User: The target is arsenate reductase (glutaredoxin) from a Flavobacteriaceae bacterium.

Target sequence: MLIYHNPRCRKSREALDYLNQLNIDLSIILYLSNPLNKKNIIDLLSKLKIKAIDLVRKNELLWKSDYSKKILNEDEVISIIIDNPKLIERPVIEYKETAVIARPIEKLYDFLKNIKP

Starting nanobody, numbered sequentially along the chain: QVQLQESGGGLVQPGGSLRLSCAASGSTSGIHIMGWYRQAPGKQRELVAAIDIFDVAYYADSVKGRFTISRDNAKNTVYLQMNSLKPEDTAVYYCTAYDFRRRVKYWGQGTQVTVSS

Advisor: All structures here, and each verdict on whether binding rises, falls or holds, are computed rather than measured.

User: What does R103S do to the binder?

Advisor: R103, in CDR3, forms a salt bridge with target D17 but also lies near the like-charged target R13. The mutation is predicted to leave binding about the same, so the starting design remains the current lead. Serine only grazes D17, and losing an attraction and a repulsion together may even out.

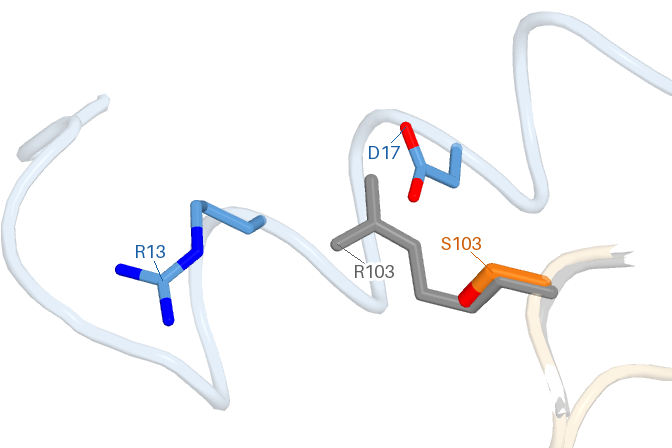
R103S beside target R13 and D17, with the old side chain gray, the new one orange and target residues blue. Here and below, any dashes link polar atoms that lie close in one sampled model; the text follows the consensus of the predictions, so the two can differ.

User: What about I33E?

Advisor: I33, in CDR1, rests against target Y18, Q21 and L22. The mutant is expected to be a much weaker binder. No reliable bound arrangement emerges, probably because burying a charge against this largely nonpolar patch is costly.

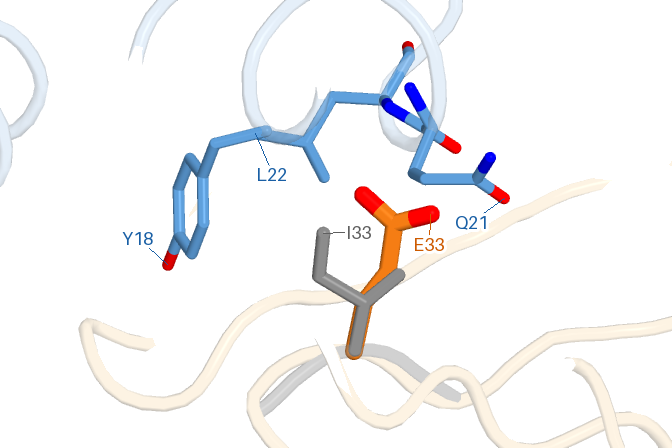
I33E overlaid on the earlier pose, with target Y18, Q21 and L22.

User: And an aromatic residue there, I33Y?

Advisor: This replaces the same isoleucine on target Y18, Q21 and L22, and is predicted to impair binding severely. The binder cannot be placed with confidence. Tyrosine offers plenty of nonpolar surface, so its size or shape may be the trouble.

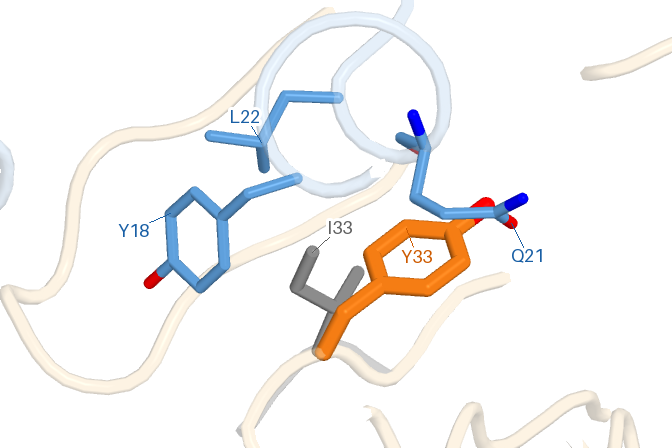
I33Y overlaid on the earlier pose, with target Y18, Q21 and L22.

User: How does Y98Q fare?

Advisor: Y98, in CDR3, lies against target Q21. Glutamine is expected to hurt greatly, and its contacts are uncertain. A flexible amide probably cannot replace the broad, rigid face that the ring presents to the target helix.

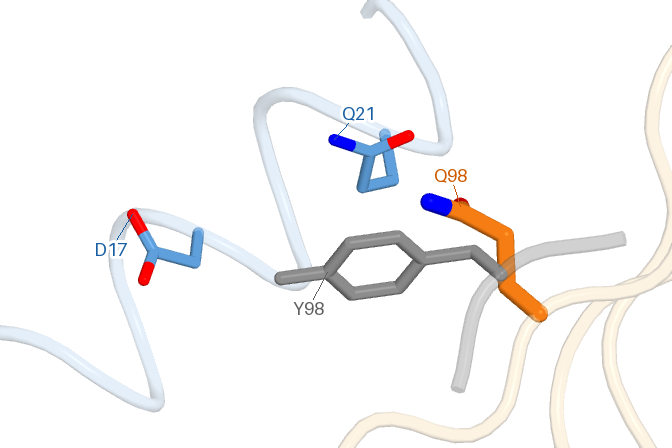
Y98Q with target D17 and Q21.

User: What happens with H32I+K105L?

Advisor: H32, in CDR1, touches target Y18 and Y109 and hydrogen-bonds to the latter, while K105, in CDR3, hydrogen-bonds to target Q21. The pair is predicted to impair binding sharply, leaving no trustworthy model of the complex. Neither new side chain can form hydrogen bonds, a plausible cause, though their effects cannot be separated.

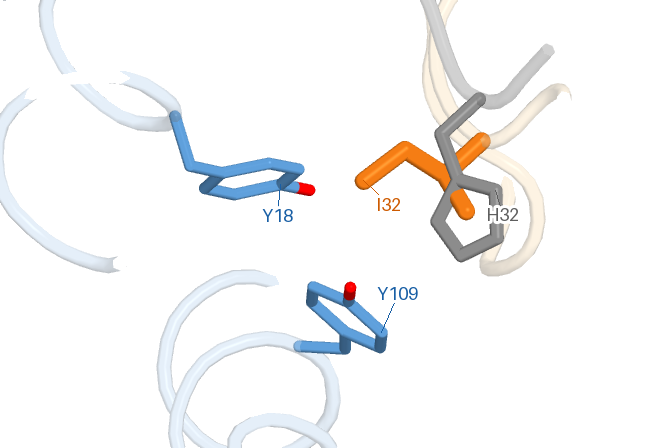
H32I with target Y18 and Y109.

User: What does I33W do?

Advisor: It exchanges the isoleucine on target Y18, Q21 and L22 for the largest side chain. This mutant is expected to be a far weaker binder, with no dependable pose. Taken with glutamate and tyrosine, it suggests that the site needs something both nonpolar and compact.

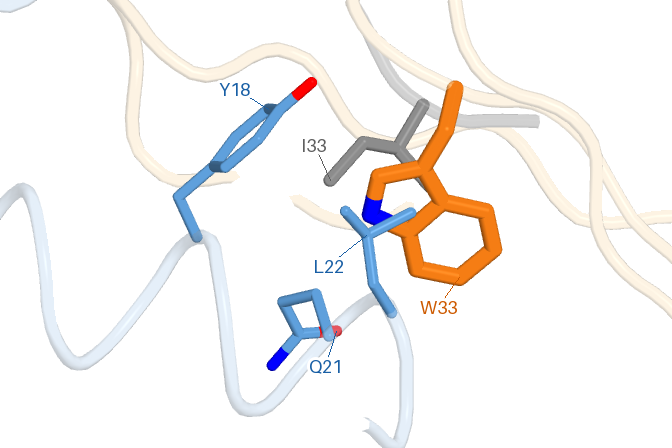
I33W with target Y18, Q21 and L22.

User: What about F54H+Y58K, in CDR2?

Advisor: F54 leans on target Y109 and K113. Binder Y58 touches target L22 and N23 and hydrogen-bonds to N23. The pair is predicted to improve binding and becomes the current lead.

Histidine keeps both of phenylalanine's partners, while lysine keeps only the packing against N23. Framework Y37 gains a hydrogen bond to target N23, and binder H32 stops packing against target Y109. Lysine may suit the polar target loop, which includes the acidic D25, but this mutant alone cannot assign the credit.

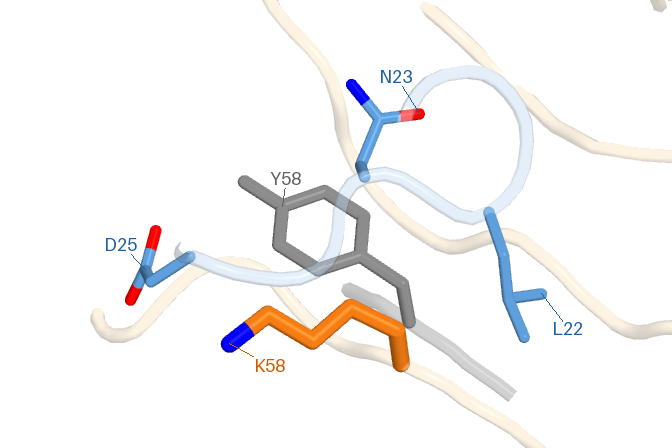
Y58K with target L22, N23 and D25.

User: On that background, what does D52R+Y98I do?

Advisor: D52, in CDR2, touches and hydrogen-bonds to target Y18. Binder Y98 now contacts target D17 and Q21, with a hydrogen bond to D17. The combination is expected to hurt badly and yields no credible pose. Arginine may crowd the space beside Y18, and isoleucine lacks tyrosine's ring and hydroxyl; either could be responsible.

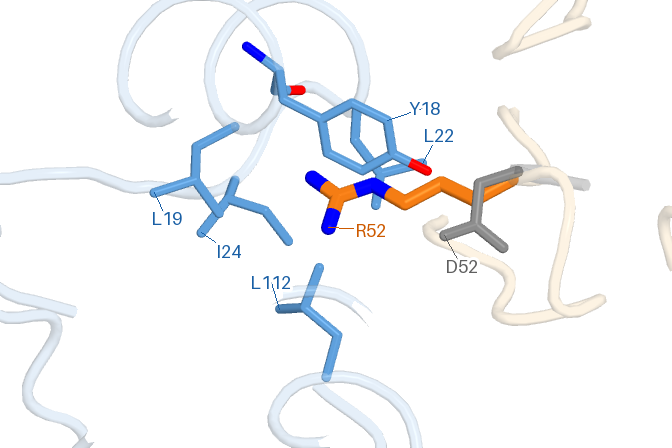
D52R overlaid on the earlier pose, with target Y18, L19, L22, I24 and L112.

User: And I51Y+R103M?

Advisor: I51, in CDR2, only brushes target L22, and binder R103 pairs with target D17. The mutant is expected to be a much weaker binder, and its placement is unresolved. Methionine cannot make the salt bridge, but serine's tolerance there in the starting design hints at another cause. A bulky tyrosine might distort CDR2, though neither mutation is isolated.

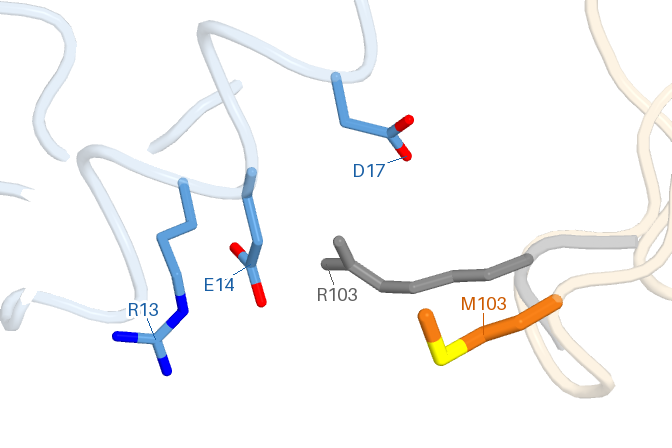
R103M overlaid on the earlier pose, with target R13, E14 and D17.

User: How about S29D+D55G?

Advisor: Neither S29, in CDR1, nor D55, in CDR2, contacts the target consistently. The pair is expected to help, and this mutant becomes the current lead. The new residues also stay off the target, although binder H32 regains its packing against target Y109. The contacts explain little here; an effect on loop shape is possible, since glycine permits turns that other residues resist.

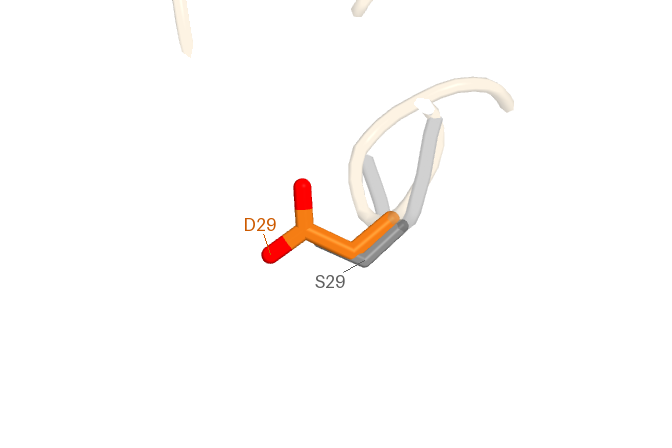
S29D, with no target residue close enough to be drawn.

User: What does H32N+I33N do?

Advisor: Binder H32 lies against target Y18 and Y109, and binder I33 against target Y18, Q21 and L22. The pair is expected to hurt severely, with no reliable complex. Two small polar amides probably cover this aromatic and aliphatic patch poorly, though their shares are unknown.

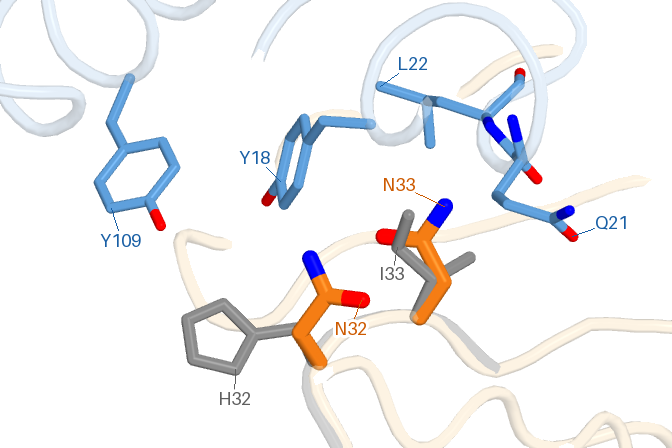
H32N+I33N overlaid on the earlier pose, with target Y18, Q21, L22 and Y109.

User: What if K58Y restores the original tyrosine?

Advisor: Binder K58 sits against target N23. The reversal is predicted to impair binding greatly. Tyrosine touches and hydrogen-bonds to N23, but binder Y37 loses its own bond to that residue, and binder Y98 no longer packs against target D17. This isolates lysine as important in the current lead, perhaps because it lets the rest of the interface seat better.

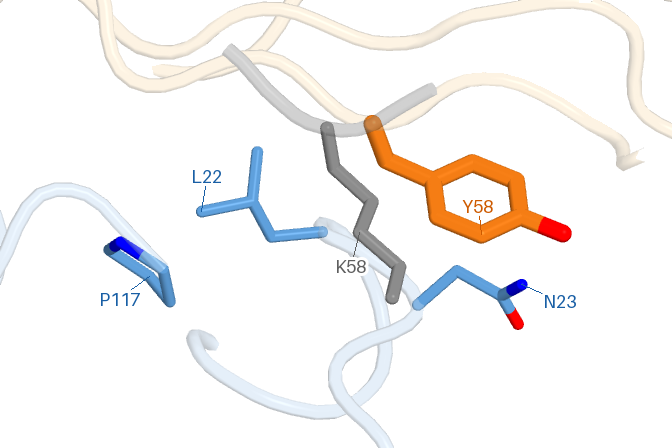
K58Y with target L22, N23 and P117.

User: What does I51V do?

Advisor: Binder I51 makes only glancing contact with target L22. Predicted binding is essentially unchanged, so the mutation is not kept. Valine brushes L22 too, and binder R103 adds packing against target D17. A slightly smaller nonpolar branch apparently serves equally well.

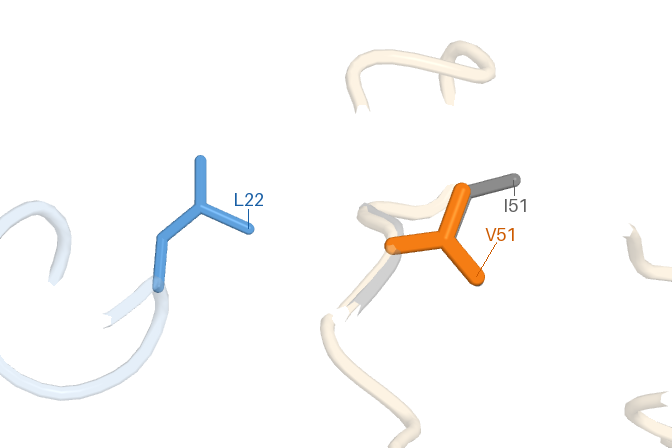
I51V with target L22.

User: What about H54A?

Advisor: Binder H54 rests on target Y109 and K113. The mutant is expected to be a far weaker binder. Alanine makes no lasting contact, and binder K58 shifts from target N23 to L22 and P117, hydrogen-bonding to the P117 backbone. Binder Y37 loses its bond to target N23, and binder F100 leaves target E14. A ring here, whether histidine or phenylalanine, probably helps position the whole binder.

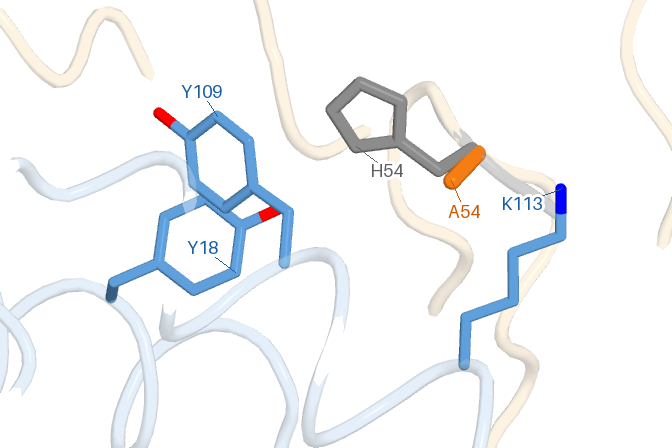
H54A with target Y18, Y109 and K113.

User: How does R101D fare?

Advisor: R101, in CDR3, has no persistent target contact. The charge reversal is predicted to improve binding and joins the current lead. Aspartate also stays clear of the target, while binder R103 gains packing against target E14 and binder H32 loses it against target Y109. Interrupting three consecutive arginines may ease repulsion within the loop, but the contacts do not establish that.

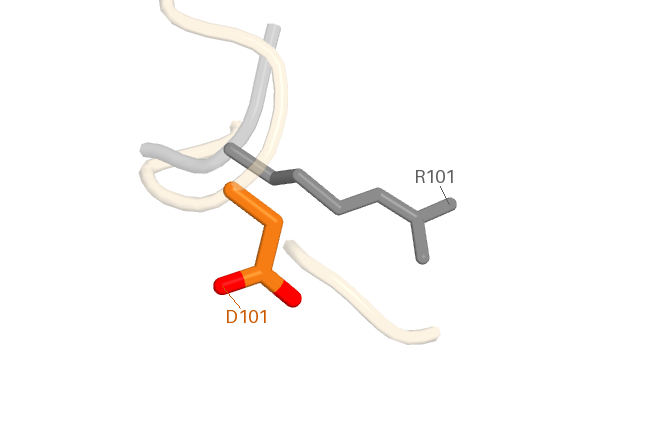
R101D, with no target residue close enough to be drawn.

User: And F100V?

Advisor: F100, in CDR3, covers target E14 and Y18. Valine is expected to be about neutral and is not adopted. It keeps only Y18. Binder H32 regains target Y109, and binder V56 and K58 reach target L22, but K58 loses target N23 and a salt bridge with target D25, and binder Y37 loses its bond to N23. These shifts may offset one another.

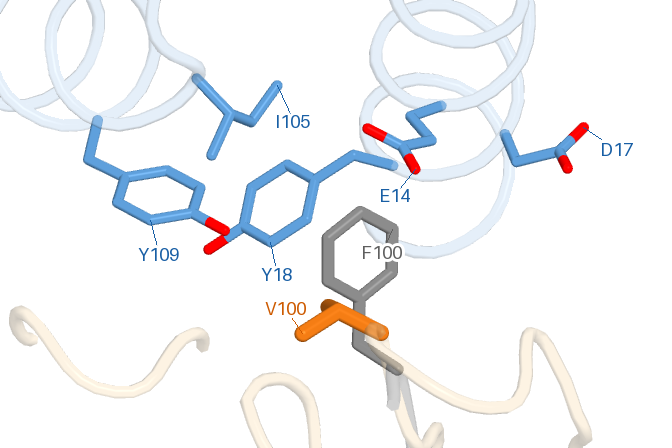
F100V with target E14, D17, Y18, I105 and Y109.

User: What about F100V+R102T?

Advisor: Binder F100 touches target E14 and Y18, while its CDR3 neighbor R102 has no regular target partner. Predicted binding again holds level, and the current lead stands. Valine keeps Y18 and threonine stays off the target. Binder H32 and V56 gain packing, but polar links to target D17, N23 and D25 drop away, and binder R103 nears target R13. Neither original side chain seems essential.

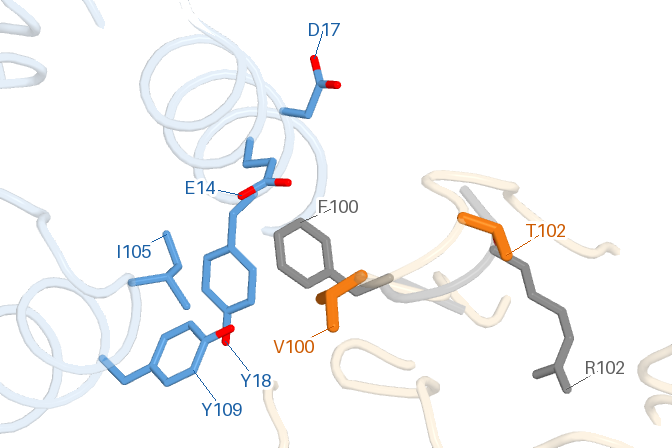
F100V+R102T with target E14, D17, Y18, I105 and Y109.

User: What does V56T do?

Advisor: V56, in CDR2, nestles against target L112, K113 and P117. The mutant is expected to bind about equally well and is not carried forward. Threonine retains L112 and P117 and hydrogen-bonds to the K113 backbone, while binder R103 loses packing against target E14. Its similar shape and satisfied hydroxyl probably explain the tolerance.

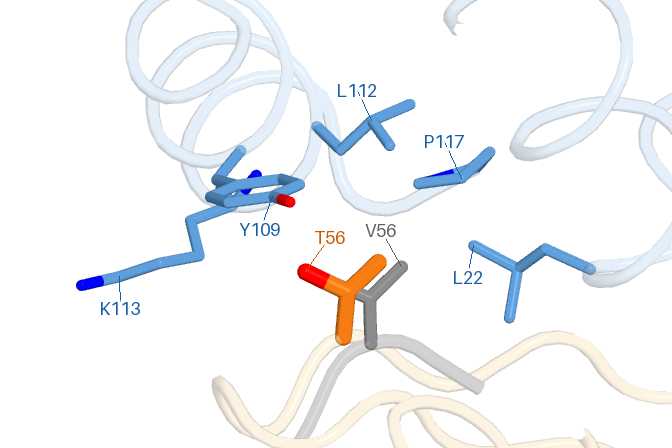
V56T with target L22, Y109, L112, K113 and P117.

User: And I51T?

Advisor: Binder I51 scarcely reaches target L22. Threonine is predicted to impair binding, though it grazes L22 just as lightly, so target contacts do not explain the result. Since the similarly shaped valine is tolerated, this position may need a compact nonpolar side chain to support CDR2.

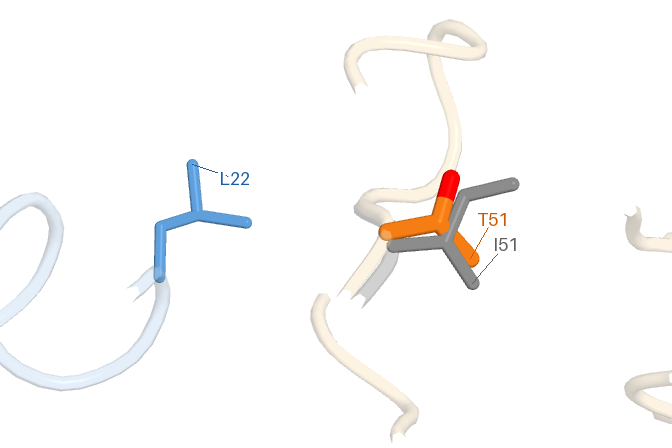
I51T with target L22.

User: Which design comes out best overall?

Advisor: The one carrying S29D+F54H+D55G+Y58K+R101D, which is expected to be a much stronger binder than the start and has a confidently modelled interface.

Its sequence: QVQLQESGGGLVQPGGSLRLSCAASGSTDGIHIMGWYRQAPGKQRELVAAIDIHGVAKYADSVKGRFTISRDNAKNTVYLQMNSLKPEDTAVYYCTAYDFDRRVKYWGQGTQVTVSS

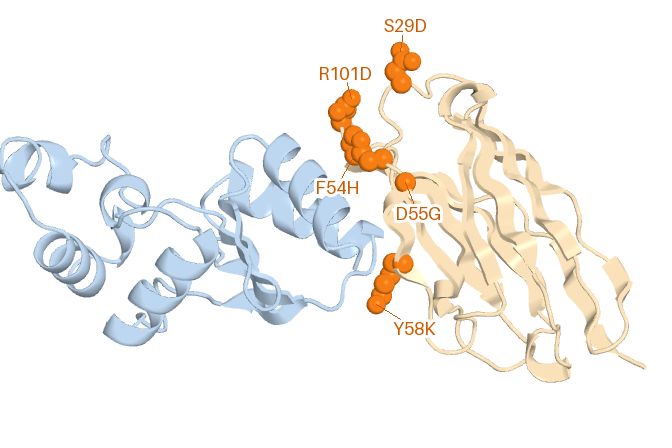
The whole final complex, with the target pale blue, the binder pale orange and side chains that differ from the start as orange spheres.

User: What does this target want from a binder?

Advisor: The predictions favor a compact nonpolar residue at binder position 33 against target Y18, Q21 and L22, with binder H32 and D52 also meeting Y18. In CDR2 they favor a ring at 54 against target Y109 and K113, a small branched residue at 56, and lysine at 58 beside target N23 and D25. In CDR3, tyrosine suits position 98 against target D17 and Q21, and K105 supplies a hydrogen bond to Q21. Positions 100 and 103 appear more forgiving. Away from direct contact, the predictions favor aspartate at 101 and the S29D+D55G pair.

They argue against charge or bulk at binder position 33, removing the ring at 54 or 98, restoring tyrosine at 58, and making 51 polar. Replacing binder H32, D52 or K105 also looks risky, though that evidence comes only from paired mutations.